# Designing a minibinder against a GIY-YIG domain from Olsenella

A tyrosine sits on a strand of this target, offering a binder both an aromatic ring to lean on and a hydroxyl to hydrogen-bond with. The target is a GIY-YIG catalytic domain protein from Olsenella, and the binder is an 83-residue minibinder. All structures here are models, and their consequences for binding are computed estimates that no experiment has checked.

Target sequence: MDEGAGHYYVYVMTCADGSLYSGMTTDAVRRVREHLSRGTRSARYTRSHPVTGVAALWEAPDRSSASRLEWRLHHMTRSQKDRLVAHPRDAGHEFVAYDEAVRMAIWNSARTS

Starting binder: MSLREEVEELLEVYAEALASGSISFSAAINLLRQTAEAVGLEGADEFAEVFRERIKDSYKNLSAEELKEEGLALAEEFLRRQQ

Structure prediction before any mutation:
């Protein structure tokens, strides 16, 4: 995870069965491609639960902040996670929550070819 | 959709996000680089770096349309290299 200086992203993916999968990355397009491929670089969960979109995406100021938000997401109930996804600014002032246009650009770019 | 059209759509998204302040400057450049590479723009790293240099001092004073047009003018140079 700690491969480059710069940007840390935290994400919530929607899956075909209606479930949500959360994670963090330094390269949003690459990570979406990995999940879409369902190969060895994807998460075990998304291998059996195909991803269908990016429900939320945050830019974190550093790796520690990204890790803490990811931890929070993993420990939320589904209801809590739904509320955060619907109101992504509630993640905290240090995070920048990306709107649908940015999330769709990443999603569509990962699916190109 | 042609590569040109895909790059234009990416620039439109990031230009609007920059103009509205809904994305940081460096994140916009980084995501533009990642998405431009993904859709097949050769030289996406150089494209993003040249674009960053051209607008770093002016982007806060440019409209989304002006930012998009700056990016498209630059993108045409890279698209021509791929012929």
């Amino acid at each position: 995870m700690d491969e480059g200086a710069g940007h840390y992203y935290v994400y919530v993916m929607t899956c075909a069965d209606g479930s949500l999968y959360s994670g963090m990355t330094t390269d949003a397009v690459r990570r979406v491609r990995e999940h879409l491929s369902r190969g060895t670089r994807s998460a075990r969960y998304t291998r059996s639960h195909p991803v269908t979109g990016v429900a939320a995406l945050w830019e974190a100021p550093d790796r520690s902040s990204a890790s803490r938000l990811e931890w929070r997401l993993h420990h939320m109930t589904r209801s809590q996670k739904d509320r955060l996804v619907a109101h992504p600014r509630d993640a905290g002032h240090e995070f920048v929550a990306y709107d649908e246009a940015v999330r769709m650009a990443i999603w569509n770019s990962a699916r190109t070819s | 959709m042609s590569l040109r059209e895909e790059v234009e759509e990416l620039l439109e998204v990031y230009a609007e996000a920059l103009a509205s302040g809904s994305i940081s400057f460096s994140a916009a450049i980084n995501l533009l680089r990642q998405t431009a590479e993904a859709v097949g723009l050769e030289g996406a790293d150089e494209f993003a770096e040249v674009f960053r240099e051209r607008i770093k001092d002016s982007y806060k004073n440019l409209s989304a349309e002006e930012l998009k047009e700056e990016g498209l003018a630059l993108a045409e140079e890279f698209l021509r290299r791929q012929q």

That tyrosine is the target's Tyr9. The binder lays its second helix across it, while its first helix meets the target's C-terminal helix and the loop between the two reaches Glu59 and Tyr98 of the target. Each step mutates the working design, meaning the best one so far, and is judged against it.

## Where the two helices meet the target

Q: What does V13L do in the binder's first helix?

A: It makes a far poorer predicted binder. Val13 nestles against Ala101, Val102 and Ala105 on the target's C-terminal helix, whereas the leucine variant yields no reliable model of the complex. Leucine is just as hydrophobic but reaches farther, so the likely problem is space between closely packed helices.

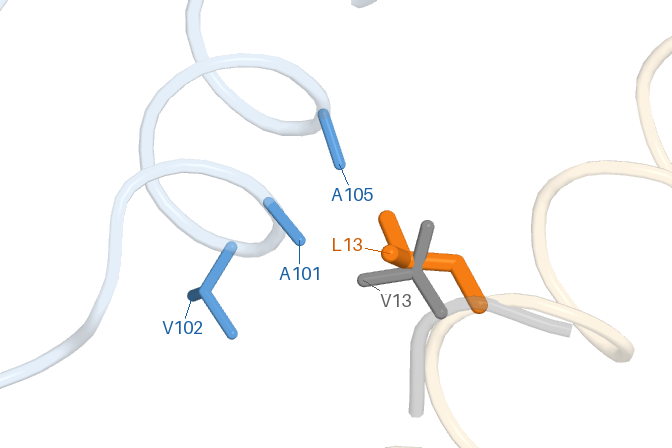
V13L beside the target's Ala101, Val102 and Ala105, with the old side chain in gray, the new one in orange and target residues in blue. Here and below, any dashes link polar atoms that lie close in one sampled model; the description keeps to bonds found in a majority of the models.

Q: How does A38V fare in the second helix?

A: It underperforms badly in silico. The binder's Ala38 rests on the target's Ser109, and its backbone hydrogen-bonds to the target's Arg33. With valine, the binder cannot be placed with confidence. A branched side chain may crowd this spot, and valine is also less comfortable in a helix.

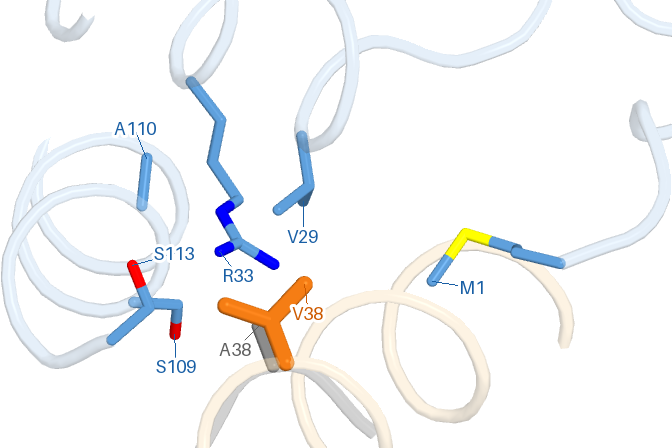
A38V with the target's Val29, Arg33, Ser109 and Ala110.

Q: And A38G, at the same position?

A: This is computed to be unfavorable, though less so than valine, and the docking is again uncertain. Glycine keeps the backbone that could bond to the target's Arg33, but it lacks a methyl group to set against Ser109 and tends to loosen helices. Together, the two steps suggest a space about the size of alanine.

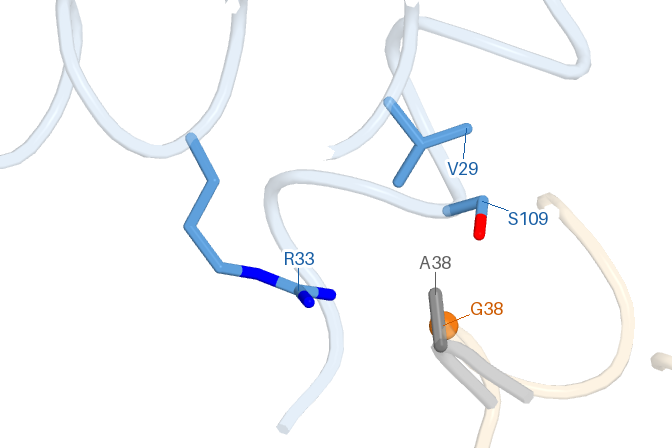
A38G near the target's Val29, Arg33 and Ser109.

## The connecting loop

Q: What happens with S24F?

A: The variant is expected to be a much weaker binder. Ser24 of the binder hydrogen-bonds to the target's Glu59, and no dependable binding mode emerges with phenylalanine. Replacing a hydroxyl with a large nonpolar ring plausibly leaves that carboxylate crowded and short of a partner.

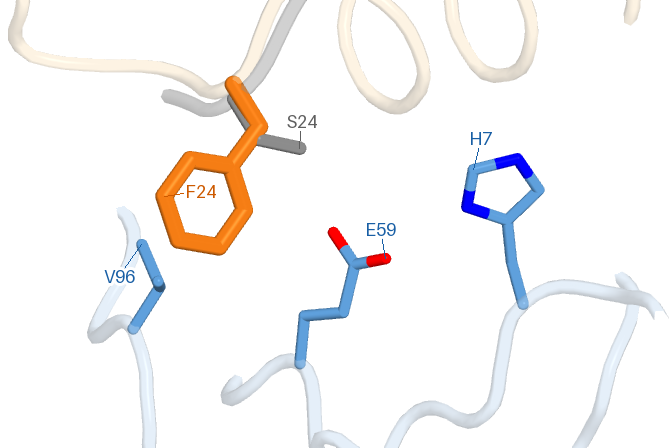
S24F with the target's His7, Glu59 and Val96.

## The first helix and its neighbors

Q: How does the pair V13Y/Y14F compare?

A: It is far inferior by the score, with no trustworthy complex to inspect. In the working design, the binder's Tyr14 only grazes the target's Val102, Ala105 and Ile106, while Val13 fits closely against that helix. Given the leucine result, a tyrosine at 13 is the natural suspect, but the two mutations are not separated.

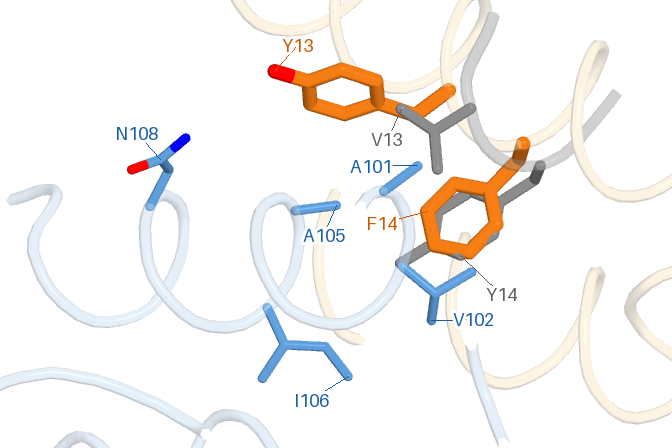
V13Y/Y14F beside the target's Ala101, Val102, Ala105 and Ile106.

Q: What about A17V/Q34K, with one mutation in each helix?

A: The pair underperforms by a wide margin in silico. The binder's Ala17 just brushes the target's Val102, and its Gln34 lies on the target's Asp27 and Val29, with a hydrogen bond to the Ala28 backbone. Lysine might seem suited to a nearby aspartate, but the variant's placement is too uncertain to show what either new residue does.

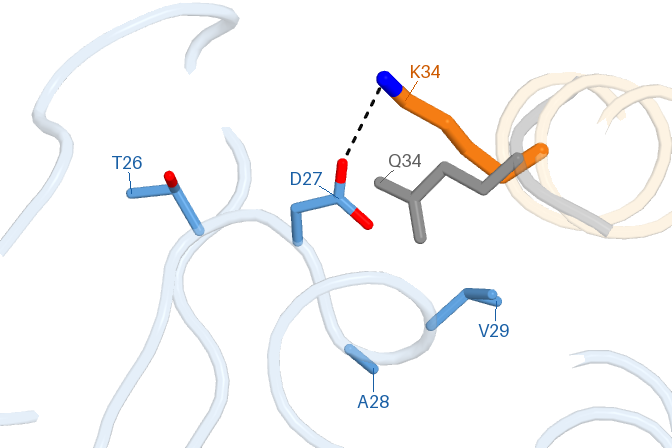
Q34K with the target's Thr26, Asp27, Ala28 and Val29.

Q: Where does A17L/T35S land?

A: It is a much poorer predicted binder, and it too lacks a convincing pose. Thr35 of the binder normally sits against the target's Ile106 and Ser109, and serine removes its methyl group. Both this step and the previous one enlarge the binder's Ala17, which hints at limited room there without establishing it.

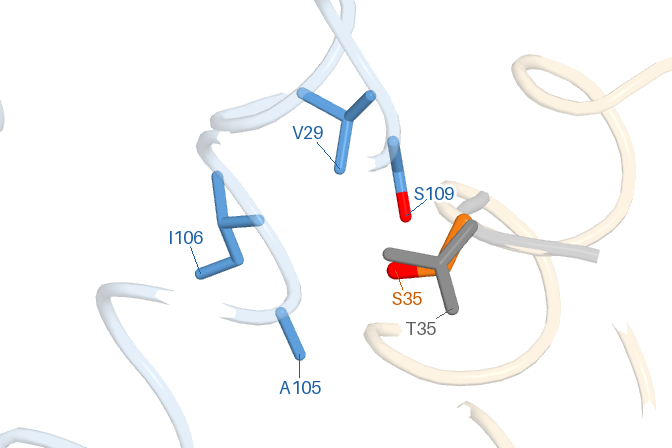
T35S among the target's Val29, Ala105, Ile106 and Ser109.

## The second helix and the surface around Tyr9

Q: What is the effect of L31V?

A: It is computed to be unfavorable. The binder's Leu31 fills a hydrophobic patch formed by the target's Tyr9, Tyr98 and Ile106. The valine variant has no well-defined position on the target, perhaps because the shorter side chain cannot span that patch.

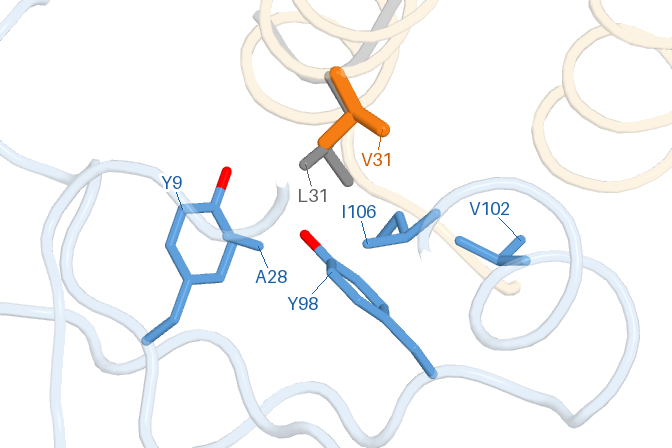
L31V with the target's Tyr9, Tyr98 and Ile106.

Q: How does N30T/Q34Y do?

A: It is inferior by the score. The binder's Asn30 lies against the target's His7 and hydrogen-bonds to Tyr9. Thr30 stays against His7 and bonds to it instead. Binder Tyr34 still covers the target's Asp27 and Val29, but without glutamine's bond to the Ala28 backbone.

Elsewhere, the binder's Ser24 loses its hydrogen bond to the target's Glu59, and its Ser26 loses a backbone bond to His7. The thinner polar network may explain the decline, though neither mutation can be singled out.

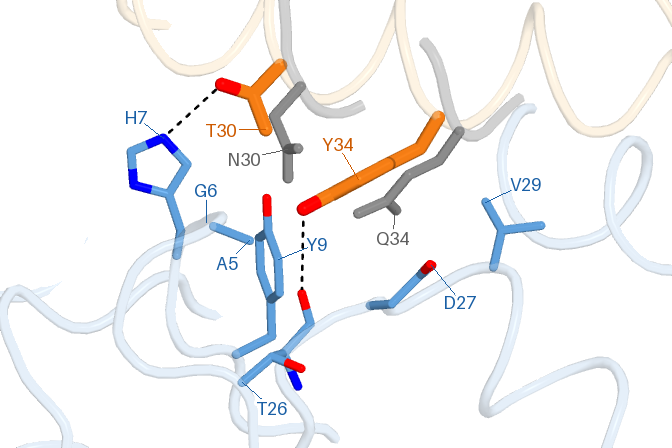
N30T/Q34Y with the target's His7, Tyr9, Asp27 and Val29.

Q: What comes of L31Y/A38L?

A: A far weaker binder is expected, and the modeling settles on no credible arrangement. Tyrosine brings bulk and a hydroxyl to the target's Tyr9, Tyr98 and Ile106 patch, while leucine enlarges the binder residue facing Ser109. Either could be too large.

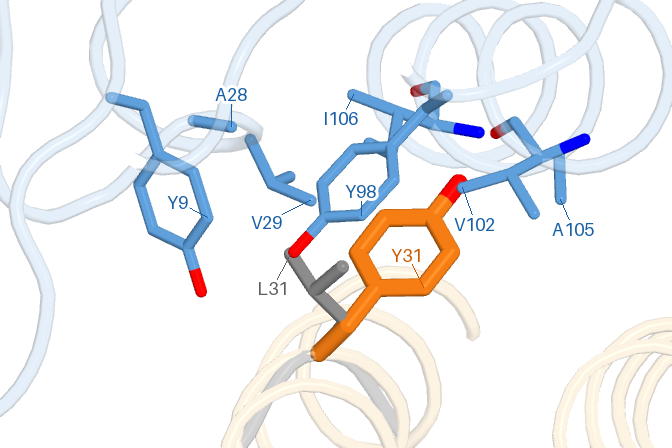
L31Y, with the variant laid onto the earlier design's pose, near the target's Tyr9, Tyr98 and Ile106.

## The edges of the interface

Q: What does I23R/V39L change?

A: The variant underperforms in silico. The binder's Ile23 leans on the target's Tyr98, whereas Arg23 gives up that contact and only skims Glu59. Leu39 meets the target's Ser109 as Val39 does.

The wider interface also shifts. The binder's Tyr14 gains contact with Val102, and its Ala27 gains packing and a backbone hydrogen bond with Tyr9. Meanwhile binder Val13 parts from Ala105, Thr35 parts from Ile106, and Ser26 loses its backbone bond to His7. Losing the hydrophobic contact with Tyr98 is a plausible cost, but neither mutation is tested alone.

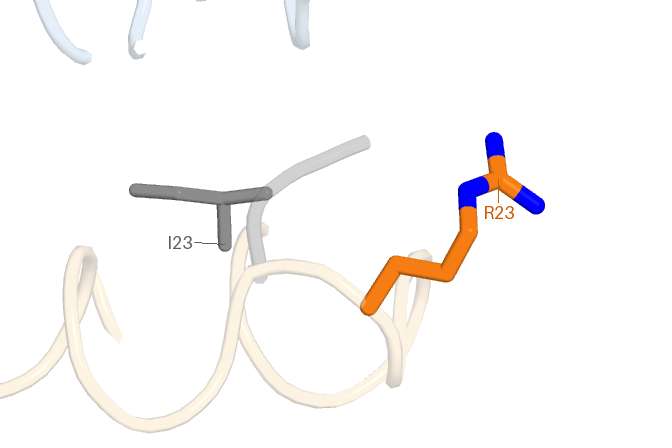
I23R, with the old binder laid onto the new pose and no target residue close enough to be drawn.

Q: What about E6K/S22K, in the first helix and the loop?

A: This is a far better predicted binder, and it becomes the working design. The binder's Glu6 hydrogen-bonds to the target's Thr112, which Lys6 merely brushes. Lys22, like the serine before it, makes only glancing contact with the target's Val96, Tyr98 and Asp99. Binder Ser24 gains a backbone hydrogen bond to Glu59, while Ser26 loses a bond to His7.

These contacts hardly explain so large a gain. Added positive charge may suit the target's acidic residues, including Asp99, but the credit belongs to the pair.

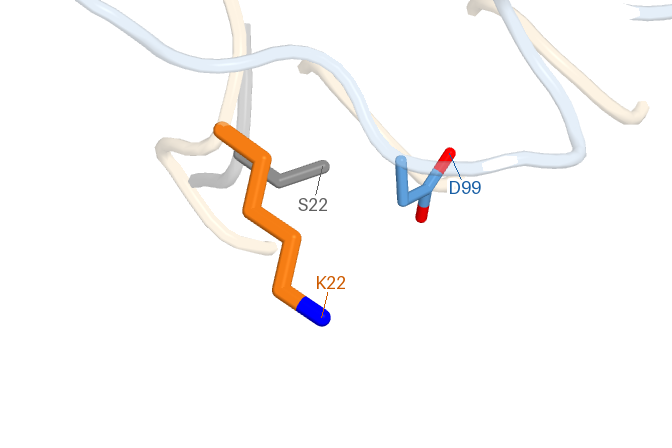
S22K beside the target's Asp99.

## From His7 across to Ile106

Q: How does S26E fare near the start of the second helix?

A: It is expected to bind more weakly than the working design. Serine and glutamate both make only light contact with the target's His7 here, but the variant loses the backbone hydrogen bond from binder Ser24 to the target's Glu59. A longer, negatively charged side chain may unsettle the neighboring loop.

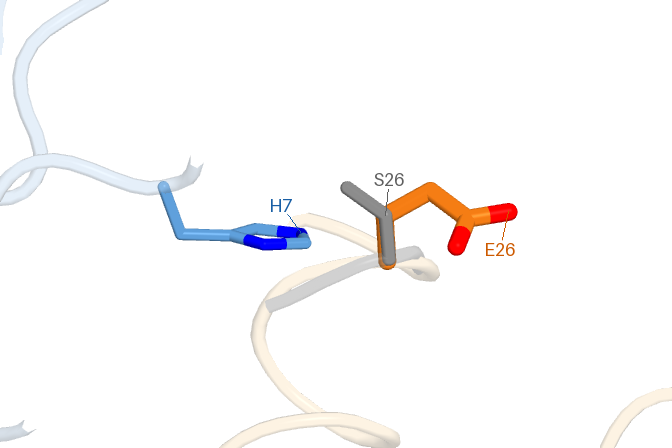
S26E next to the target's His7.

Q: What does Q34R do?

A: It outperforms the working design in silico and is carried forward. The binder's Arg34 keeps glutamine's packing on the target's Asp27 and Val29, and trades the hydrogen bond with the Ala28 backbone for a salt bridge with Asp27. Binder Asn30 loses its bond to Tyr9, so the charge pairing appears to outweigh the lost bonds. The earlier lysine came with A17V, so it does not show whether another positive residue would serve.

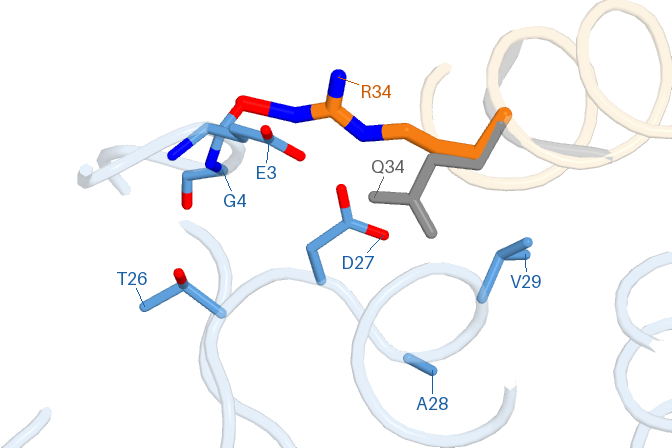
Q34R with the target's Asp27, Ala28 and Val29.

Q: And N30D, one helical turn away?

A: It is superior by the score and joins the working design. The binder's Asp30 stays against the target's His7 and restores the hydrogen bond to Tyr9, while binder Ala27 comes to rest on Glu59. Aspartate has nearly the shape of asparagine, and its carboxylate is probably the better acceptor for the tyrosine hydroxyl.

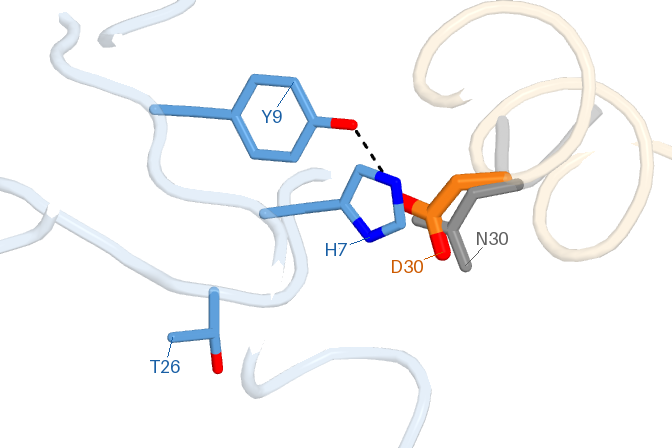
N30D with the target's His7, Tyr9 and Thr26.

Q: What is the result of L31H?

A: It is computed to be strongly unfavorable. The binder's His31 retains leucine's contacts with the target's Tyr9, Tyr98 and Ile106 and even hydrogen-bonds to both tyrosines, while binder Ser24 loses its backbone bond to Glu59. Burying a polar ring probably costs more than the new bonds repay. With the valine result, this suggests that the patch needs both leucine's reach and its nonpolar character.

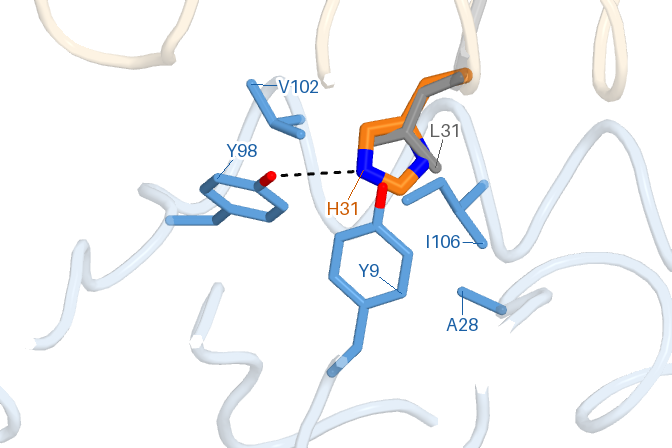
L31H among the target's Tyr9, Tyr98 and Ile106.

Q: What does T35S do by itself?

A: It leaves predicted binding about the same, and the working design keeps threonine. Binder Ser35 gives up the packing on the target's Ile106 and Ser109, keeping just a light touch on Val29 and Ser109. The methyl group seems dispensable here. That points toward A17L as the trouble in the earlier pair, although the background has since changed.

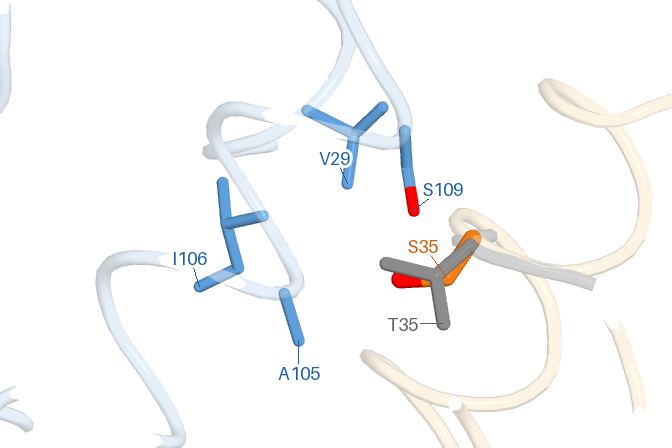
T35S with the target's Val29, Ala105, Ile106 and Ser109.

## The whole interface

The best design overall carries E6K/S22K/N30D/Q34R. It is a far better predicted binder than the starting design, with a confidently modeled interface. In that model, the binder's Lys22 forms a salt bridge with the target's Asp99, and its Ser26 backbone hydrogen-bonds to His7.

Final binder: MSLREKVEELLEVYAEALASGKISFSAAIDLLRRTAEAVGLEGADEFAEVFRERIKDSYKNLSAEELKEEGLALAEEFLRRQQ

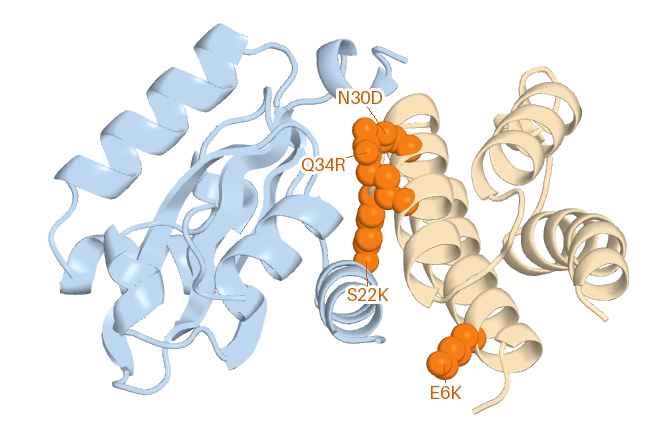
The whole final complex, with the target in pale blue, the binder in pale orange and side chains that differ from the start as orange spheres.

## What this target wants

The predictions favor a closely fitted nonpolar center. That means leucine at binder position 31 for the target's Tyr9, Tyr98 and Ile106, valine at 13 against the C-terminal helix, and alanine at 38 against Ser109. Binder Ile23 on Tyr98 and a small Ala17 look worth keeping, though the evidence comes from paired mutations. Position 35 accepts threonine or serine.

Around that center, the models favor matched polar partners: binder Ser24 for the target's Glu59, Asp30 for Tyr9, Arg34 for Asp27, and Ser26 beside His7. Lysines at binder positions 6 and 22 are favored as a pair, with Lys22 facing the target's Asp99.

They argue against extra bulk at binder positions 13, 24 and 38, glycine at 38, glutamate at 26, and a shorter or polar side chain at 31, even one that adds hydrogen bonds.